A leucine in an exposed loop offers a binder two things at once: a greasy side chain to bury and a backbone to hydrogen-bond with. One such leucine lies at the site discussed here, on phosphatidylcholine transfer protein from Bdelloidea, and the binder is a 125-residue nanobody. All structures and binding effects below are model predictions, not laboratory results.

Target: MDPFLSIEELAREFDTPNLTDWKLFSQNSSLSCYRRTHQKLIYYKFFHHLPDISPDVLHNVVLDVEYRVVWDKYLKEGRKISDGDKNGIYWLMSMPLFMSNRDYTFVQEQGEYDIGDRHFYYASTHCEEFKNELPRKKIIRIENCQSQTIICTDGAKGSKTVVLYSEDPRGSFPKAAWSWAAKFGIPLYAKLTHNACKTYPQWIKDKNIIVPNVIEDDADSAAAETAAAAAAAASAIISPEDSVVDNDDSHNEQEQDQE

Starting nanobody: QVQLVESGGGSVQAGGSLRLSCAASGKTFRTWAFGWFRQAPGKEREGVAALLSVIDATYYADSVKGRFTVSLDNAKNTVYLQMNSLKPEDTALYYCAADSFGLINLGDPDSAQYWGQGTQVTVSA

Computed backbone of the complex, before any changes:
């Protein structure tokens, strides 16, 4: 079953969210996250409201892997990659506890669409093999992942976002990692994304400055993590709180039973 | 910034107990993760115990499960490692670690944000 939607269906999520079979996993004042499991895949649906961040700023932050490395503490490496005919992104994500770190090679697409009288920014990703990005020892390559992000104005100065994400996380996760993500990781992620968006215009300006001793001061700059692509990170560090790993086939490094 | 200072190390005979302390100068411990790591001579540093204080969850390496307990005293900003039924193979330099983003990975010590200088534990047969 493929829960991913057309642009028109995604646009309807802003007015009439389809939460049938979704369970609320985490929320705070600006973000709610719903989760669903189907077969081996974990699916997330995020709703995010940033009342002071314009849609175009948020869209640019979502797409900028160079900036993400600056603010996303869970991203150990982030870079643009190519294998001749296609371009993509490499991520190496930090995992807590005894979990092996995860890495990703994925393609990213983007666009802008008008539906009715509303304007939407769109980004999507899916995991795809890049022949010059070989698997690394002690790192789990996520081979099956997909995301859709759609952003529009909130009708004032802010933006609203819907994210759909899925992956096969490959392995078992400690029950506590799921509780941590729901209570702390995802709410922190929302705050850090907000801070990253606030500092992005200054970061772009500073990146383009050649003369060294004058940088416009923005003292509120802080490192942060994002919702869209750290839906991947949240998926990787979030194990089902209520689930027991059926086959226990991740015996060796992944003996992270509850204590 | 945050500084971590371990204490409580020493020498003990096999079967004995020690309690390590890690005093932290810090902001909010309720949202941080903490860990204990150890390194025996000639060996790589390995994870021993982790505490995710926001959810009151603890994790332990298999070699210490049932013998070691990690805990946090918020009032004193101090993390403890109670070590019981000590064995000679527990002999190591023990490090405290902390991370404001929850990145305590017992299998990847390089992920932690802050480290103490270590305290020696020696267990004689």
């Amino acid at each position: 079953m493929d829960p991913f939607l057309s642009i028109e269906e995604l646009a309807r999520e802003f007015d009439t969210p389809n939460l049938t079979d979704w369970k609320l996993f985490s929320q705070n004042s600006s973000l709610s996250c719903y989760r669903r499991t189907h077969q081996k895949l974990i699916y997330y649906k995020f709703f995010h409201h940033l009342p002071d961040i314009s849609p175009d700023v948020l869209h640019n932050v979502v797409l900028d892997v160079e900036y993400r490395v600056v603010w996303d503490k869970y991203l150990k490496e982030g870079r643009k990659i190519s294998d001749g005919d296609k371009n993509g992104i490499y991520w190496l994500m930090s995992m807590p506890l005894f979990m092996s770190n995860r890495d990703y090679t994925f393609v990213q697409e983007q666009g802008e669409y008008d539906i009715g009288d509303r304007h939407f920014y769109y980004a999507s990703t899916h995991c795809e093999e890049f022949k010059n990005e070989l698997p690394r020892k002690k790192i789990i390559r996520i081979e099956n992942c997909q995301s859709q992000t759609i952003i529009c104005t909130d009708g004032a100065k802010g933006s609203k976002t819907v994210v759909l994400y899925s992956e096969d996380p490959r392995g078992s996760f400690p029950k506590a990692a799921w509780s941590w993500a729901a209570k702390f990781g995802i709410p922190l992620y929302a705050k850090l994304t907000h801070n990253a968006c606030k500092t992005y215009p200054q970061w772009i300006k500073d990146k383009n400055i050649i003369v060294p001793n004058v940088i416009e001061d923005d003292a509120d700059s802080a490192a942060a993590e994002t919702a869209a692509a750290a839906a991947a990170a949240a998926s990787a560090i979030i194990s089902p709180e209520d689930s027991v790993v059926d086959n226990d086939d991740s015996h060796n490094e992944q003996e992270q039973d509850q204590e | 910034q945050v500084q971590l200072v371990e204490s409580g190390g020493g020498s003990v005979q096999a079967g004995g107990s020690l309690r390590l302390s890690c005093a932290a100068s810090g902001k909010t411990f309720r949202t941080w993760a903490f860990g204990w790591f150890r390194q025996a001579p000639g060996k790589e540093r390995e994870g021993v115990a982790a505490l995710l204080s926001v959810i009151d969850a603890t994790y332990y390496a298999d070699s210490v499960k049932g013998r070691f307990t990690v805990s946090l005293d918020n009032a004193k900003n101090t993390v403890y490692l109670q070590m019981n039924s000590l064995k000679p193979e527990d002999t190591a330099l023990y490090y405290c670690a902390a991370d404001s983003f929850g990145l305590i990975n017992l299998g990847d010590p390089d992920s932690a944000q802050y480290w103490g200088q270590g305290t020696q534990v020696t267990v004689s047969a």

Numbering is sequential along each chain, without an antibody scheme. The leucine is target L97, whose backbone pairs with the nanobody's CDR3, while CDR2 reaches a helical patch around target W180 and F184. Each candidate is compared with the best design so far, the parent, and substitutions always refer to the nanobody.

We begin with L52F in CDR2, where the leucine rests against target L97 and W180. The candidate ranks worse and has no reliable docked position. The larger ring may fit poorly among its present neighbors.

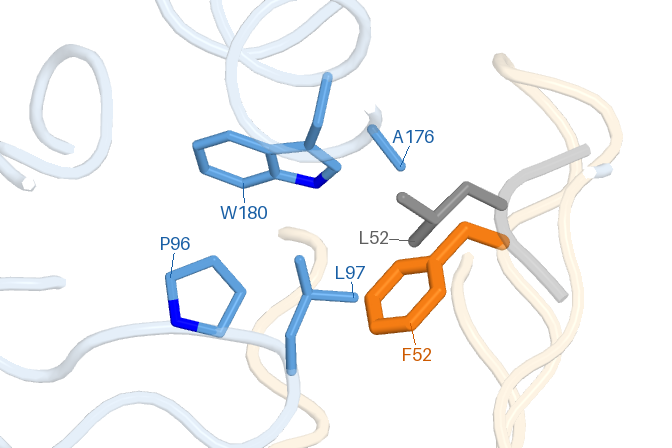
L52F near target L97 and W180, with the old side chain gray, the new one orange and target residues blue. The close-ups each come from a single predicted structure, whose polar contacts are dashed; the text follows the consensus of the predictions, so the two can differ.

Next comes T31L/L52F/N105W. Besides L52, this replaces CDR1's T31, which touches target F184, and CDR3's N105, which lies along target M95, P96 and L97 and hydrogen-bonds to the backbone of M95 and M99. It is predicted to diminish binding. With no trustworthy complex, the blame cannot be divided.

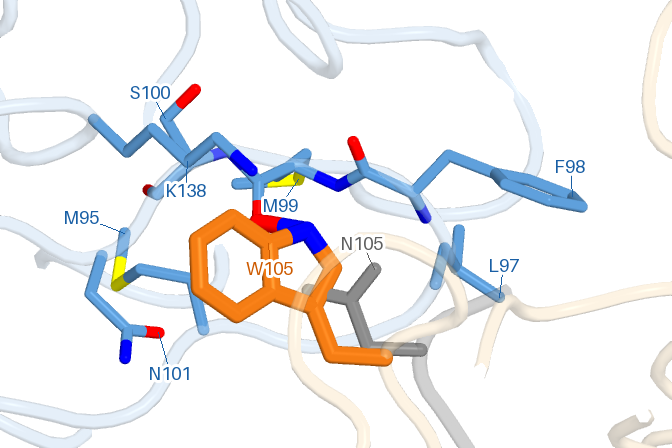
N105W beside target M95, L97, M99 and N101.

N105W alone tests the asparagine and its bonds to the target backbone. This ranks worse, and the model cannot place the nanobody with confidence. A small amide can both donate and accept hydrogen bonds, and a bulky indole probably cannot reproduce that geometry.

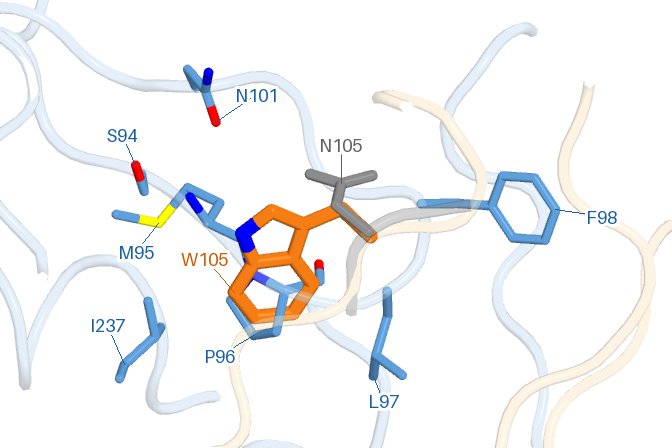
N105W near target M95, P96 and L97, with the variant laid onto the parent's pose.

L52M/V54L/I55N/N105G changes L52 and N105 along with two CDR2 residues on the helical patch: V54 meets target F184, and I55 meets A176, S179, W180 and K183. The result ranks worse, with uncertain docking. Glycine deletes the amide at 105 and asparagine makes 55 polar, and either could be costly.

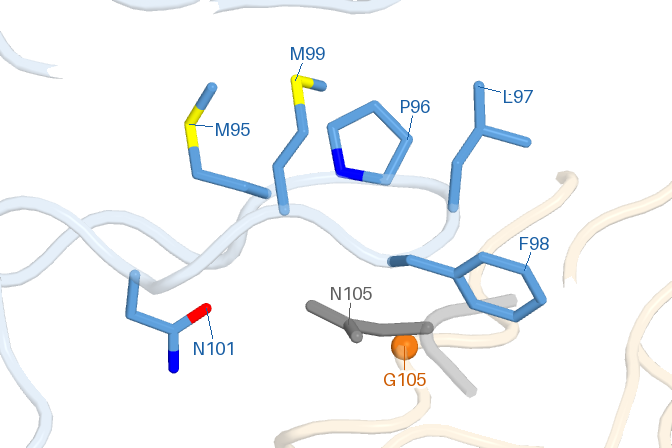
N105G beside target M95, P96, L97 and M99.

Y59I replaces a CDR2 tyrosine that contacts target L97, P174 and A176. Predicted binding diminishes, and no dependable pose emerges. In this parent, the shorter isoleucine may leave space that the ring had filled.

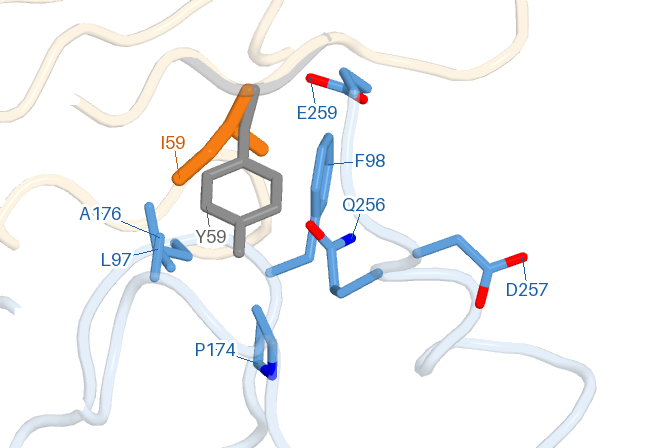
Y59I near target L97, P174 and A176, with the variant laid onto the parent's pose.

S100T/L103F/L106F enlarges three CDR3 residues. Nanobody S100 grazes target F184, L103 sits against Y74 and S94, and L106 touches F98 while pairing its backbone with L97. The candidate ranks worse, and its placement is unresolved. The added bulk could crowd CDR3, though no substitution is tested separately.

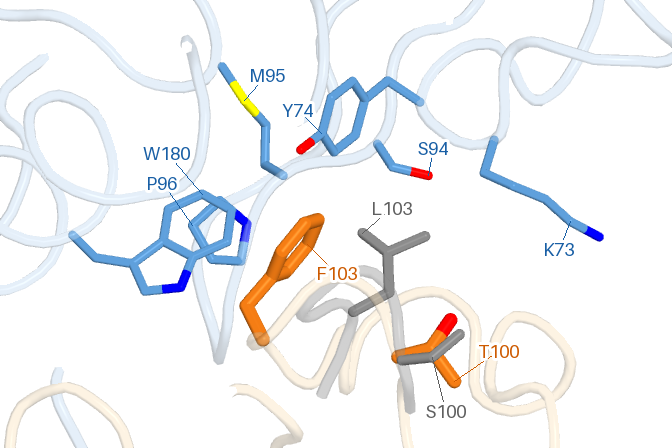
L103F and S100T, with target K73, Y74, S94 and W180.

L52V/Y59N/N105R/L106V alters four residues that all contact target L97, through side chain or backbone. It is predicted to diminish binding and gives no convincing complex. Plausibly, the smaller side chains cover the target loop less well, while arginine is too long to mimic the amide at 105.

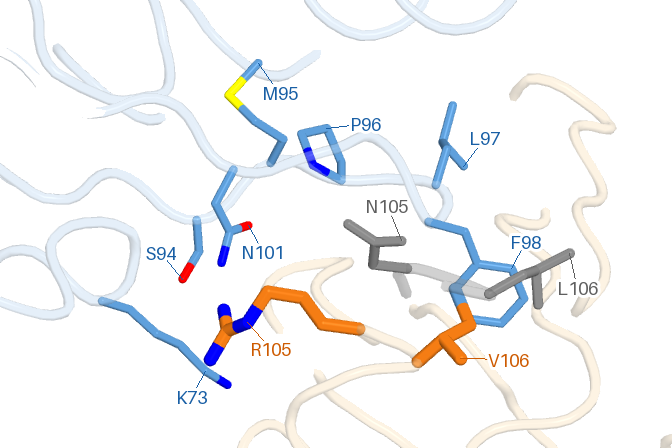
N105R and L106V near target M95, L97 and F98.

F101H/L106M/G107K stays within CDR3. Nanobody F101 touches target K73 and L188 and makes a backbone hydrogen bond to Y74, L106 meets L97 and F98, and G107 only brushes that pair. This candidate ranks better and becomes the parent.

The nanobody settles into a different position. H101 keeps the K73 and L188 contacts but loses the Y74 bond. M106 retains its backbone pairing and lies against both L97 and F98, while K107 leans on F98 and hydrogen-bonds to target S100. Elsewhere, framework E44 gains a salt bridge with target K138, L103 reaches P96, and N105 trades its P96 and L97 contacts for a hydrogen bond to target N101. Long, flexible side chains may wrap the target loop better, but the credit belongs to the three substitutions together.

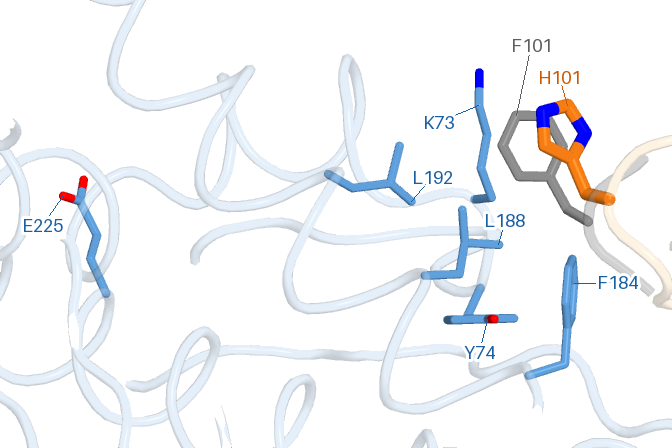
F101H near target K73, Y74 and L188.

L52F is now tried in this parent, where the leucine still contacts target L97 and W180. It ranks far worse, with no credible docking. The CDR3 changes apparently do not suffice to accommodate the ring.

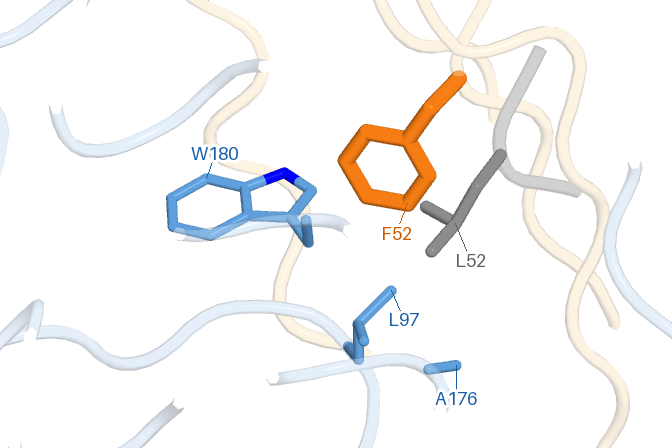
L52F beside target L97, A176 and W180.

A57P/G102I/L103I changes CDR2's A57, which makes no lasting target contact, and two CDR3 residues. G102 hydrogen-bonds through its backbone to target W180, and L103 nestles among Y74, P96 and W180. Predicted binding drops sharply, and the complex is poorly defined. Proline and beta-branched isoleucine both restrict the backbone, so either loop may be distorted.

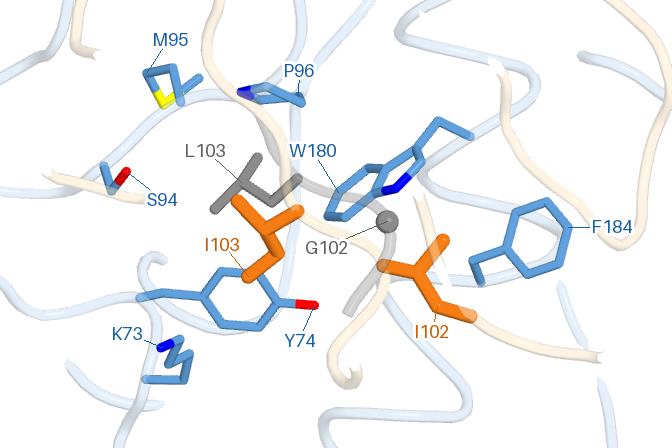
L103I and G102I near target Y74, P96 and W180.

I104L/N105S/M106D rewrites the stretch facing the target loop. I104 and M106 pair with the backbone of target L97, M106 also covers L97 and F98, and N105 bonds to M95, M99 and N101. The candidate ranks far worse and cannot be docked reliably. Likely liabilities are a charge beside hydrophobic residues and a serine with less reach than asparagine.

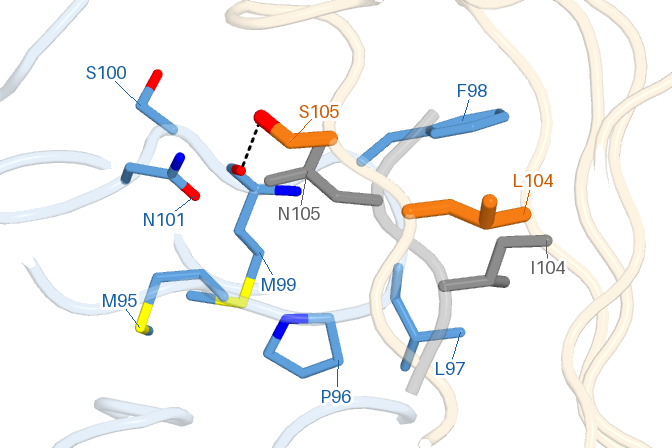
N105S and I104L beside target M95, L97, M99 and N101.

F29D swaps a CDR1 phenylalanine that has no consistent contact with the target. It is predicted to boost binding and is carried forward. The aspartate makes no stable contact either, so the interface does not explain the gain.

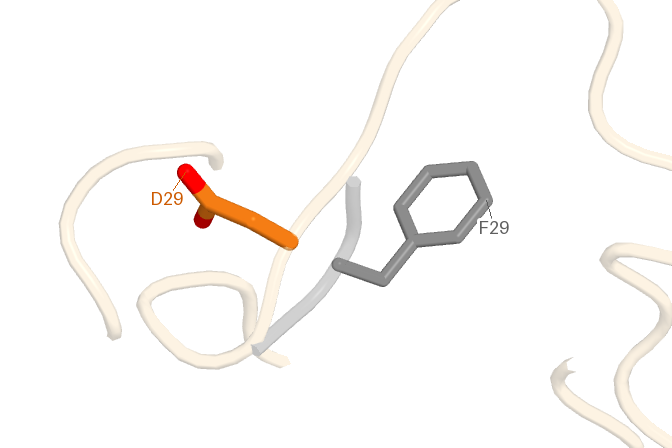
F29D, with the old binder laid onto the new pose and no target residue close enough to draw.

L52F/Y59I/G102S/I104L spans CDR2 and CDR3. In the parent, L52 touches target L97 and W180, Y59 touches L97, F98 and A176, and G102 and I104 make backbone hydrogen bonds to W180 and L97, respectively. The combination ranks better and takes over as parent.

F52 keeps the leucine's partners, and I59 holds L97 and F98 but gives up A176. Both backbone bonds survive, and S102 adds a contact with target F184. L52F and Y59I each ranked worse alone in earlier parents, so context matters. Perhaps the smaller residue at 59 makes room for the ring at 52, though G102S, I104L or the inherited substitutions could equally be responsible.

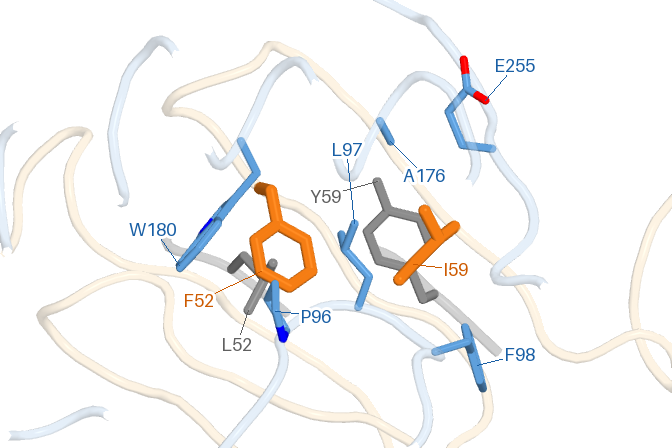
Y59I and L52F near target L97, F98, A176 and W180.

D56G/N105S/K107G removes a CDR2 aspartate with no persistent target contact, the asparagine bonded to target M95, M99 and N101, and the lysine resting on F98. It ranks far worse, and the parent stands.

G56 still has no regular partner. S105 keeps the M95 and N101 bonds but loses M99, and G107 only skims M99 and N101. The nanobody moves: target F98 leaves framework A61 for F37 and A50, and H101 gains a backbone bond to target Y74, while S102 lets go of W180 and F184. Shortening 105 and 107 may loosen the hold on the loop, with consequences across the site.

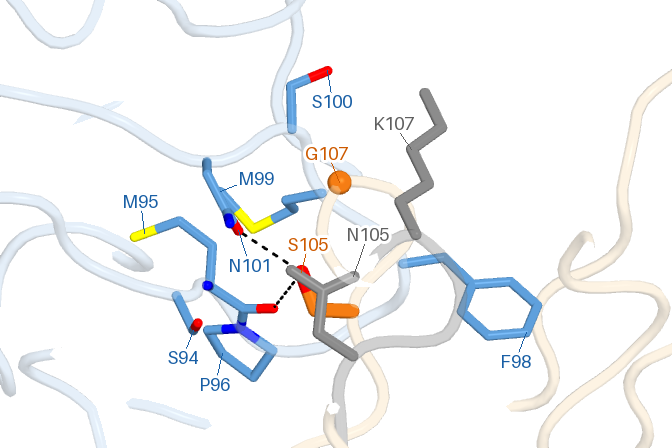
N105S and K107G near target M95, F98, M99 and N101.

The best design overall carries F29D/L52F/Y59I/F101H/G102S/I104L/L106M/G107K. It ranks far better than the start, although its predicted interface is only moderately confident.

Final nanobody: QVQLVESGGGSVQAGGSLRLSCAASGKTDRTWAFGWFRQAPGKEREGVAALFSVIDATIYADSVKGRFTVSLDNAKNTVYLQMNSLKPEDTALYYCAADSHSLLNMKDPDSAQYWGQGTQVTVSA

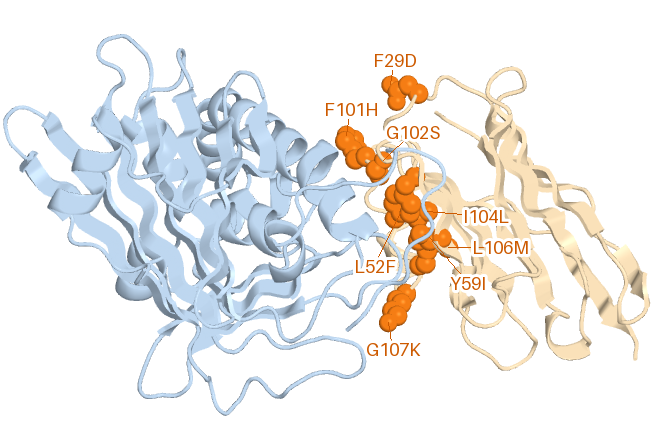
The final complex, with the target pale blue, the nanobody pale orange and side chains that differ from the start as orange spheres.

The predictions favor a binder that grips the target's L97 loop by both backbone and side chains. Nanobody positions 104 and 106 supply the backbone pairing, while hydrophobic residues at 52, 59 and 106 and the long lysine at 107 cover L97 and F98. Asparagine is preferred at 105: every candidate replacing it ranks worse, although only tryptophan is tested alone.

On the helical patch, the favored design keeps T31, V54 and I55, with a small serine at 102 against target W180 and F184. H101 and L103 meet the region around target K73, and acidic E44 and D108 pair with target K138 and K76. The predictions argue against changing 52 or 59 in isolation and, more tentatively, against beta-branching at 102 and 103, an acid at 106, or glycine at 107.